Designing a minibinder for a Moniliophthora roreri glutathione transferase

The binder covers a surface of Moniliophthora roreri glutathione transferase made mostly of loops, with a few helical residues, where hydrophobic side chains lie among polar and charged ones. Nothing here is measured: all structures and outcomes are computed predictions.

Target sequence: MMNSRLALEATETHRKATAGRIHQLAFTPEQELAAVTGFLASLTHNIIPSSVDPLLSIDPQLVLEFDTRATRVAEAVEEMVHDVWTNNPVVFYSKYHSAGCREIKRQLASFHLQPPPTIIDVDIRGDSKVLTPMLFRLTSLTQLPILLVGGEPVGTLEEIREKVLSGELQQKIQESGAVIGGGKKRGGRKIDM

Starting binder, 91 residues: RRRFRRYRRFMRLLRRLGQKEQVQQLEAAVAAQPDADDADEFYDEEDEADEAELERLSAQGAAAADEIKQLFFKVLRRFRRKLRRFYRRHR

Backbone model:
């Protein structure tokens, strides 16, 4: 009698594990960073639930806008990654209560980017306790702010400052597809003329 | 609040079934709903059908856990699409 119950429990555990592989997509870190970033950027009220363990890969269903059990899901994920960075070539995970972060916000604003930079003030968010360590895991950085250009972390706050001064940041931004000066009104003279 | 009324049954059932993550995300999305559009624009025939299906699945208990989870994500994704469409029109 005991052997029959143990065998049933083992079968159920195996079935759940198999079902998980079949019915659940698992992110690479690059896919996860894009999915989380796109999710947070799409609606200001989107949150990472407080029960999520930030040290583990997030359940893709929490942050994807399509059914993860559909056919061709791998292609849909890669399309999502491309779209996130195309729509958000410059992403700034910031601290609202940081003078250094405000300095970088002013610098980014001076570039008049099109599309505009996506600013996410992590420290004032209700999900900051989960989101902060998640971002550190995904970027291998250990402090905010985190500036992403084309989906790639730029570096520490001091490295960001250095790249602004050297012009390297501006070059990376242009390579990501953002247009420097594209947000300024030109009065239409260029086109109308 | 009127914008919560239609989804309150969903959230109550989700809580009974231990679906905390989905409840948090649905609450956040519903809270973002504009008051001026508290009519049935955001709660439609698909939502009504999915609520009925959720009630049916909940009677099956643990055997339906995966289907219940998928149904909740379907409802949540649909609601977010409605919000994005609304905010795009009102920019």
């Amino acid at each position: 009698m005991m052997n029959s119950r143990l065998a049933l429990e083992a079968t159920e555990t195996h079935r759940k594990a198999t079902a998980g592989r079949i019915h659940q997509l698992a992110f690479t870190p690059e896919q996860e960073l894009a999915a989380v970033t796109g999710f947070l950027a799409s609606l200001t009220h989107n949150i990472i639930p407080s029960s999520v363990d930030p040290l583990l890969s997030i359940d893709p269903q929490l942050v994807l806008e399509f059914d993860t059990r559909a056919t061709r899901v791998a292609e849909a994920v890669e399309e999502m990654v491309h779209d996130v960075w195309t729509n958000n070539p410059v992403v700034f995970y910031s601290k609202y209560h940081s003078a250094g972060c405000r300095e970088i916000k002013r610098q980014l604003a001076s570039f008049h980017l099109q599309p505009p930079p996506t600013i996410i003030d992590v420290d004032i968010r209700g999900d900051s306790k989960v989101l902060t360590p998640m971002l550190f895991r995904l970027t291998s950085l250990t402090q905010l702010p985190i500036l992403l250009v084309g989906g790639e972390p730029v570096g520490t706050l001091e490295e960001i400052r250095e790249k602004v001064l050297s012009g390297e940041l501006q070059q990376k931004i242009q390579e990501s597809g953002a247009v420097i000066g594209g947000g300024k009104k030109r009065g239409g003279r260029k086109i109308d003329m | 609040r009127r914008r919560f009324r239609r989804y309150r049954r969903f959230m109550r059932l989700l809580r009974r079934l231990g679906q905390k993550e989905q409840v948090q995300q649905l609450e956040a999305a519903v809270a973002a709903q504009p008051d001026a559009d508290d009519a049935d624009e955001f709660y439609d025939e698909e939502d009504e059908a999915d609520e009925a299906e959720l009630e049916r699945l909940s009677a099956q208990g643990a055997a339906a856990a995966d289907e219940i989870k998928q149904l909740f994500f379907k409802v949540l994704r649909r609601f977010r699409r409605k919000l994005r469409r609304f905010y795009r029109r009102h920019r």

At the start, binder helix 2 lies along target H45, I47, P49, S50 and S51. Binder helix 5 meets target F39, L43, N46 and the stretch from D59 to R69. Both helices reach target L62. Each candidate carries edits to the parent, meaning the best binder so far.

1. E21V+R84S. Binder E21, in helix 2, touches target P49 and L62 and hydrogen-bonds to S51; binder R84, in helix 5, rests on target L43 and forms a salt bridge with E65. The variant's predicted affinity for the target decreases sharply. V21 makes no lasting contact, and S84 bonds to the backbone of target S42. Either shorter side chain could be responsible.

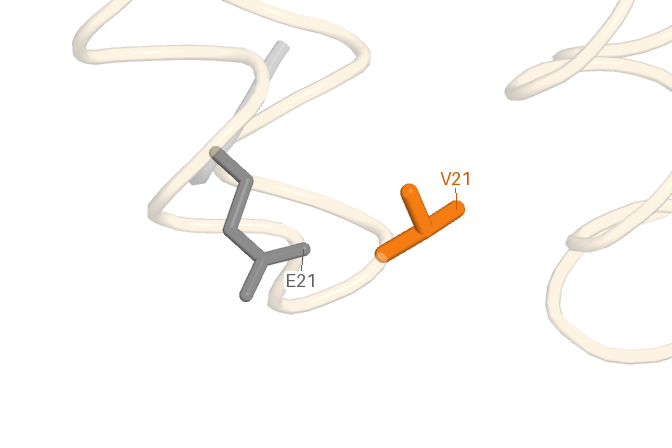
E21V, with the old side chain gray and the new one orange; target residues, blue in close-ups, are too distant to appear here. Throughout, dashed lines are the polar contacts of just the one model drawn; the text goes by what most predictions agree on, which may be fewer bonds.

2. R80E. Binder R80, in helix 5, lies against target F39 and L43 and hydrogen-bonds to N46. Predicted affinity following R80E falls far below the parent's. The binder has no reliable placement, probably because glutamate covers less hydrophobic surface and brings negative charge near target E65.

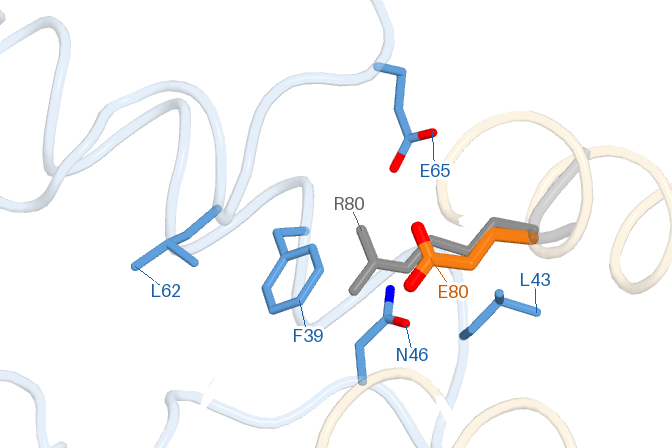
R80E on the parent's pose, with target F39, L43, N46 and E65.

3. K69E+R77L. In binder helix 5, K69 forms a salt bridge with target D59, and R77 lies along target E65, F66 and D67. Summary for this pair: a large predicted setback. No dependable binding arrangement emerges. Both edits remove positive charge beside acidic target residues, a plausible cause.

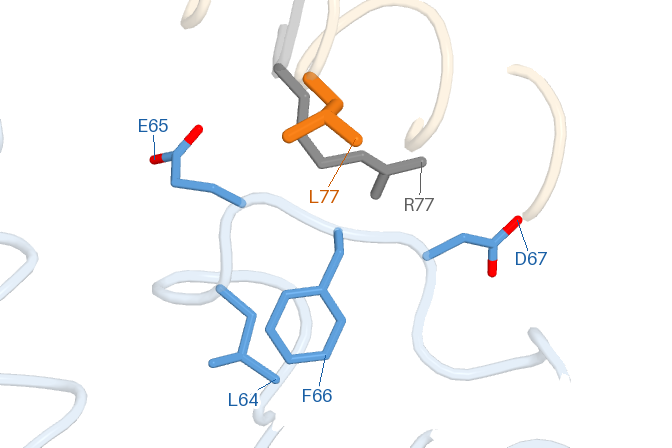
R77L on the parent's pose, with target L64, E65, F66 and D67.

4. E21T+R84S. The binder residues replaced again touch target P49, S51 and L62, and target L43 and E65, respectively. The variant's modelled affinity decreases steeply, and its position is uncertain. Threonine does not rescue the combination, but the shared R84S prevents judging position 21 separately.

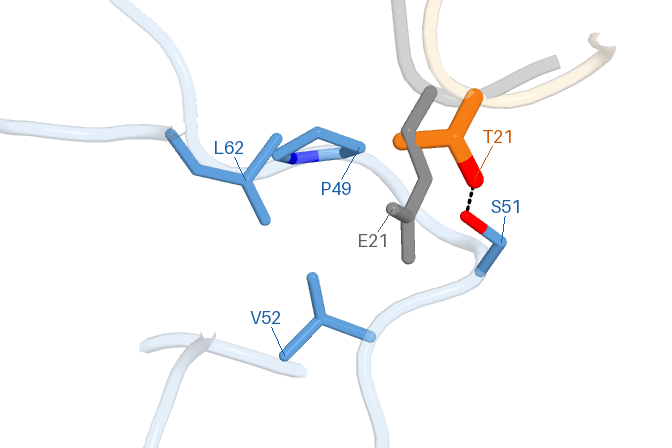
E21T, with target P49, S51, V52 and L62.

5. R77Q. This edit alone replaces the binder arginine beside target E65, F66 and D67. Computed affinity following R77Q decreases greatly against the parent. The binder cannot be placed with confidence, suggesting that polarity is no substitute for arginine's charge and reach.

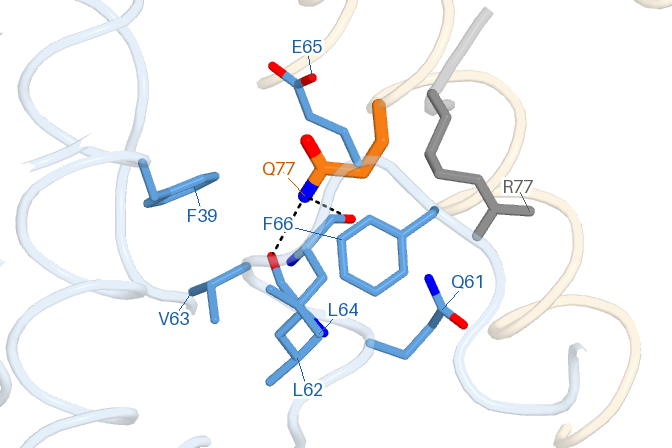
R77Q, with target residues including Q61, L62, E65 and F66.

6. P34A. Binder P34 sits in a loop and makes no consistent target contact. Summary for P34A: a predicted improvement, and it becomes the parent. A34 also stays clear, but the binder shifts. Its Q19 reaches target L62, its E21 trades contact with target P49 for hydrogen bonds to S50, and its Q24 leaves target P49 and the S50 backbone. A more flexible loop may allow this adjustment.

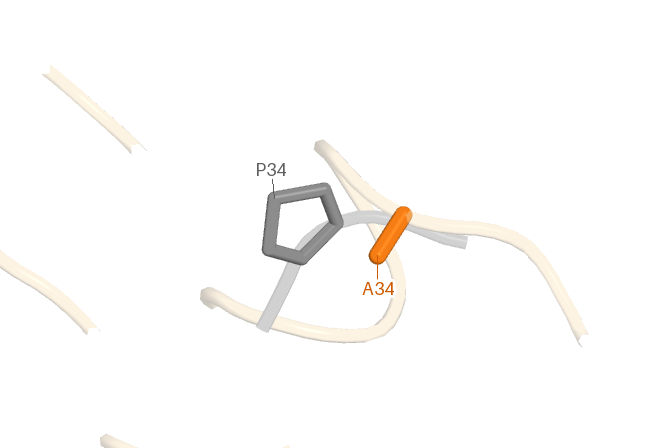
P34A, with no target residue near enough to draw.

7. Q19P+Y87L. Binder loop residue Q19 touches target L62, while Y87, in helix 5, has no stable contact in this parent. The variant's predicted affinity increases, and both edits carry forward. P19 rests on target P49 and L62, and L87 grazes target L43 and H45. Binder Q22 gains a bond to the target L62 backbone, and binder R80 swaps target N46 for a salt bridge with E65. Proline's nonpolar ring plausibly suits its patch, though neither edit is isolated.

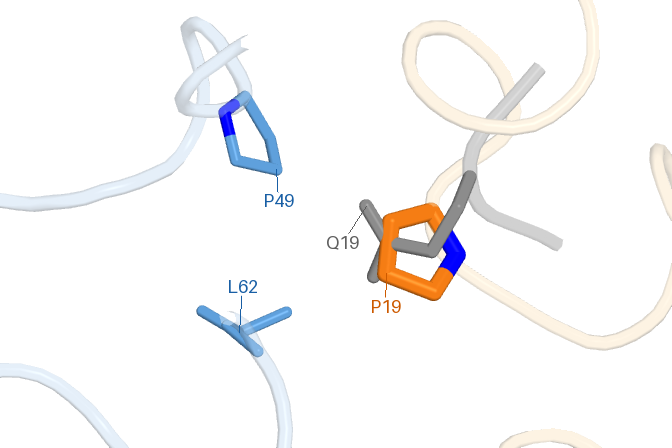
Q19P, with target P49 and L62.

8. F73M+R80Y. Binder F73, in helix 5, covers target Q61 and L62; binder R80 touches target F39 and L43 and pairs with E65. Expected affinity following these edits drops far below the parent's. No convincing pose remains. Losing the ring at 73, the charge at 80, or both could explain it.

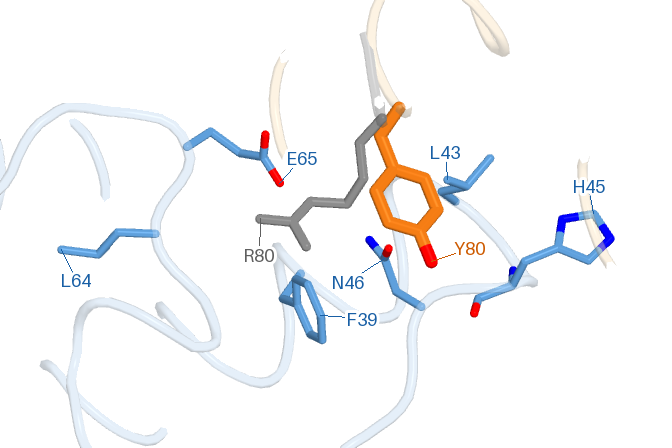
R80Y on the parent's pose, with target F39, L43, N46 and E65.

9. E21R+K69S. Binder E21 hydrogen-bonds to the side chain and backbone of target S50, and binder K69 pairs with target D59. Summary for this pair: a large predicted setback. The binding position is unresolved. Arginine cannot accept hydrogen bonds as glutamate does, and serine cannot form a salt bridge; either loss may matter.

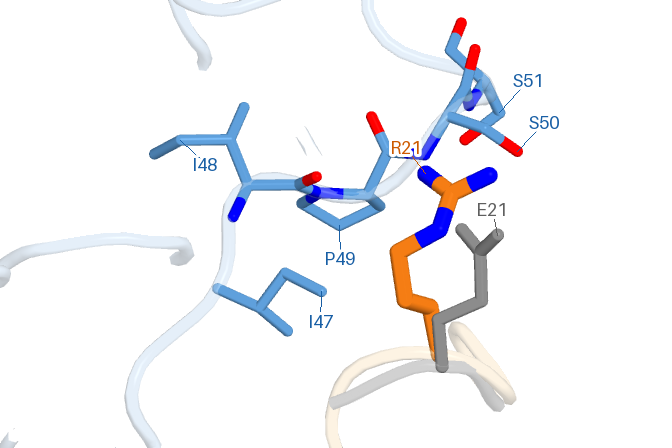
E21R on the parent's pose, with target I47, P49, S50 and S51.

10. F73Y. This adds a hydroxyl to the binder ring over target Q61 and L62. The F73Y variant's predicted affinity is about maintained, and the parent stays. Y73 touches the same residues, so the ring appears to be what counts. Binder P19 and Q22 lose their contacts with target L62, and binder R80 switches from target E65 back to N46.

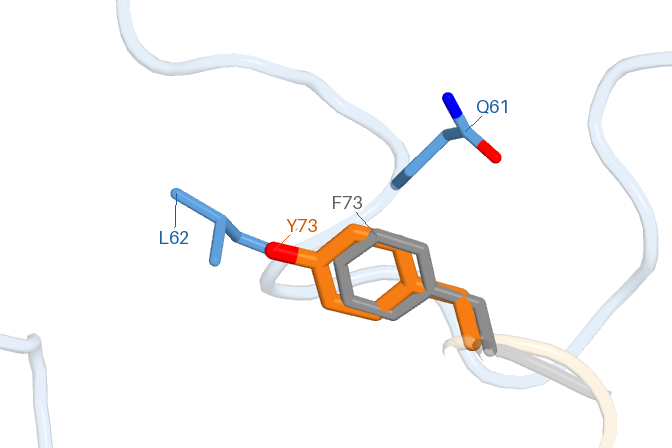
F73Y, with target Q61 and L62.

11. D66K+F73A. Binder D66, in helix 5, has no persistent contact in this parent, while F73 covers target Q61 and L62. Modelled affinity following these edits decreases sharply relative to the parent. K66 finds no partner, A73 reaches only target Q61, and binder P19 and Q22 also lose target L62. Uncovering that leucine is a likely cost, although the charge reversal may contribute.

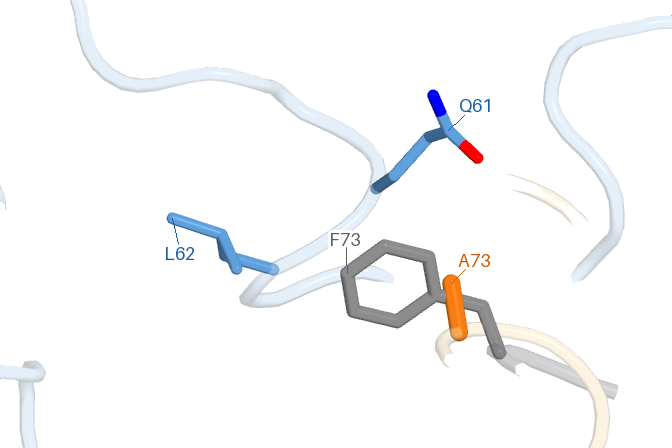
F73A, with target Q61 and L62.

12. Q70D+F73H. Binder Q70, in helix 5, hydrogen-bonds to target R69, and F73 sits on target Q61 and L62. Summary for this pair: a neutral change in predicted affinity, not carried forward. D70 forms a salt bridge with target R69 and bonds to Q61. H73 keeps both ring contacts and bonds to the target Q61 backbone. These gains may be offset as binder P19 and Q22 lose target L62.

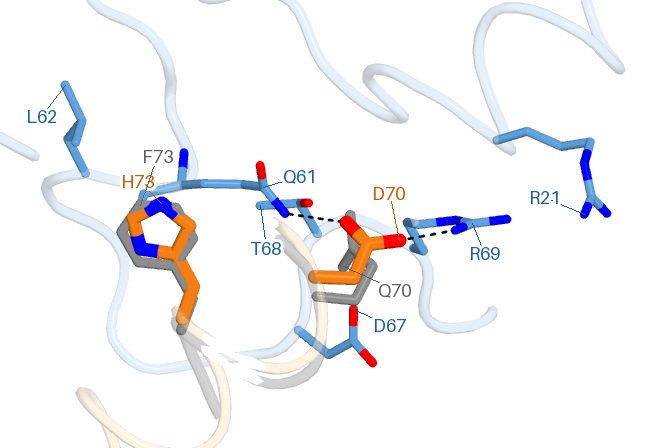
Q70D+F73H, with target residues including Q61, L62 and R69.

13. L87N. Binder L87 only brushes target L43 and H45. The L87N variant's computed affinity is essentially maintained, and the parent stays. N87 skims target L43, and binder R80 regains its bond to target N46. Position 87 seems too peripheral for its polarity to matter much.

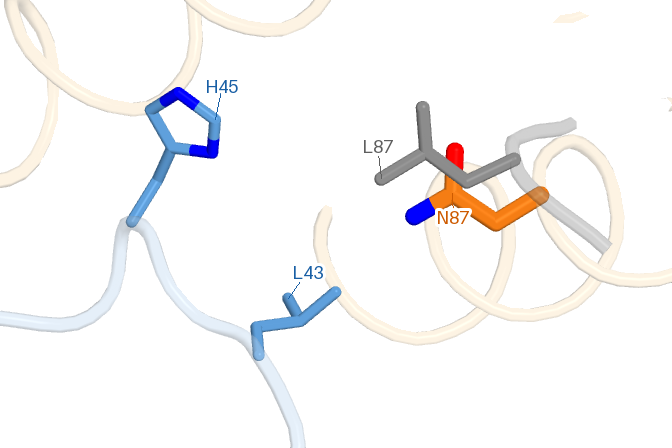
L87N, with target L43 and H45.

14. Q22L+F73Y. Binder Q22, in helix 2, touches target P49 and bonds to the backbones of I47 and L62; binder F73 covers target Q61 and L62. Predicted affinity following these edits increases, making this candidate the parent. L22 nestles against target P49 and L62, binder P19 leaves target L62, and Y73 keeps the ring contacts. Since F73Y alone is neutral, Q22L probably supplies the gain by matching a nonpolar side chain to a nonpolar patch.

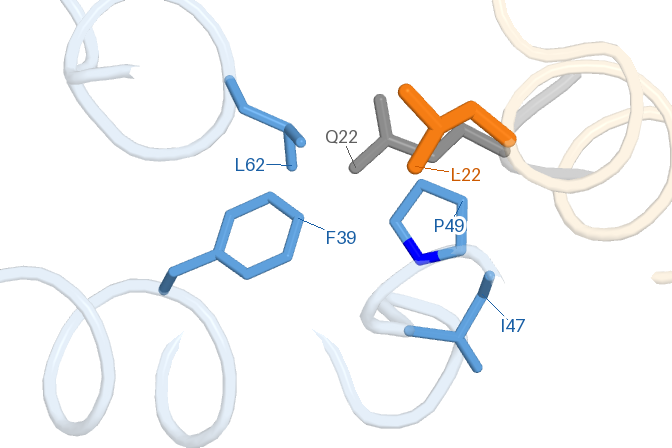
Q22L, with target F39, I47, P49 and L62.

15. E21L+L22N. Binder E21 touches target P49 and bonds to S50, and binder L22 covers target P49 and L62. Summary for this pair: a large predicted setback. The binder shifts, with L21 on target I47, and N22 touching target I47 and P49 and bonding to the I47 backbone. A regained salt bridge from binder D66 to target R69 apparently cannot make up for the lost S50 bonds and L62 contact.

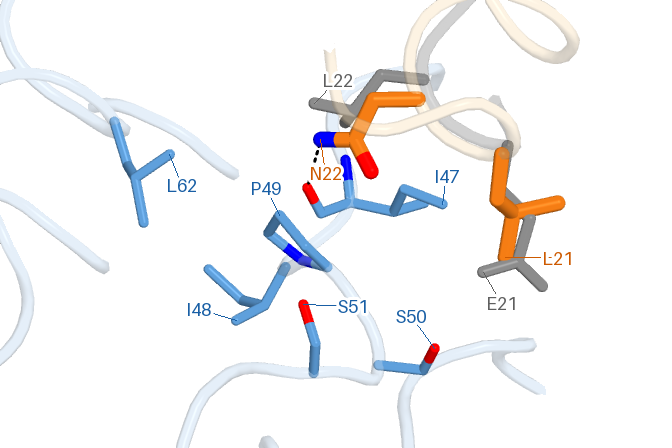
E21L+L22N, with target I47, P49, S50, S51 and L62.

16. Y73R. Binder Y73 lies over target Q61 and L62. The Y73R variant's predicted affinity decreases. R73 bonds to the backbones of target Q61 and L64 but no longer covers L62. As the binder shifts, its Q24 gains target I47, P49 and S50, while its P19 leaves target P49 and its E21 loses the bonds to target S50. Backbone hydrogen bonds seem a poor exchange for the ring.

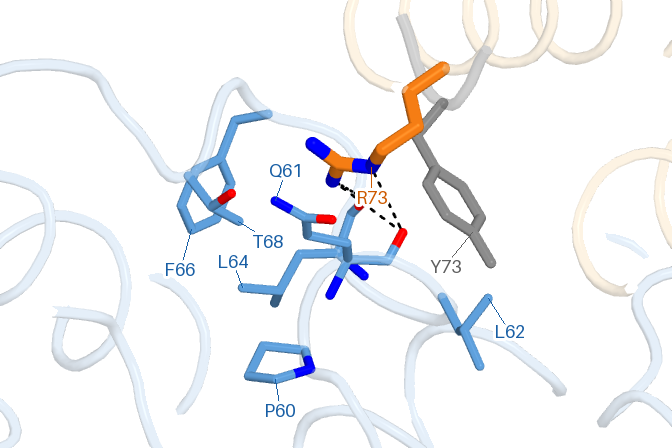
Y73R, with target residues including Q61, L62 and L64.

17. A29G. Binder A29, in helix 2, touches target H45. Expected affinity following A29G is maintained near the parent's level, and the edit is not kept. G29 makes only glancing contact with target H45, suggesting that the methyl group contributes little.

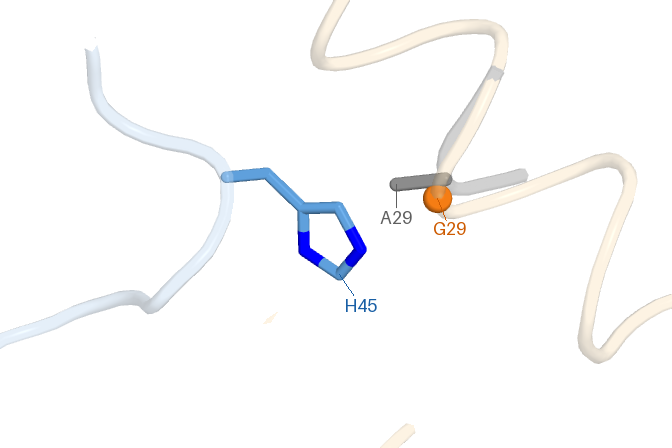
A29G, with target H45.

The best design is candidate 14, which carries Q19P+Q22L+P34A+F73Y+Y87L. Its interface is modelled with confidence, and its predicted binding is far better than that of the starting design.

Final binder: RRRFRRYRRFMRLLRRLGPKELVQQLEAAVAAQADADDADEFYDEEDEADEAELERLSAQGAAAADEIKQLFYKVLRRFRRKLRRFLRRHR

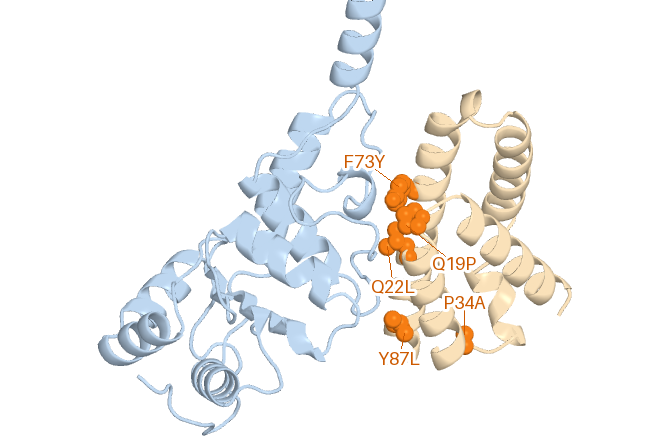
The final complex, with the target pale blue, the binder pale orange and side chains that differ from the start as orange spheres.

The predictions favor a binder that covers target P49 and L62 with nonpolar groups and meets the acidic target residues with long, positive side chains. For the first job, that means leucine at binder position 22 and an aromatic ring at 73. Phenylalanine and tyrosine perform alike there, and histidine is tolerated alongside Q70D. For the second, single edits support arginine at binder 77, beside target E65 and F66, and at binder 80, over target F39, L43 and E65.

Paired edits give less direct support for keeping binder K69 against target D59, binder R84 against target L43 and E65, and binder E21 as a hydrogen-bond acceptor for target S50. In the binder's loops, alanine is favored over proline at 34, and proline at 19 may help. Binder positions 29 and 87 look more forgiving. The predictions argue against neutralizing or reversing the positive charges that helix 5 presents to the target, removing the ring at 73, or giving up coverage of target L62 for backbone hydrogen bonds.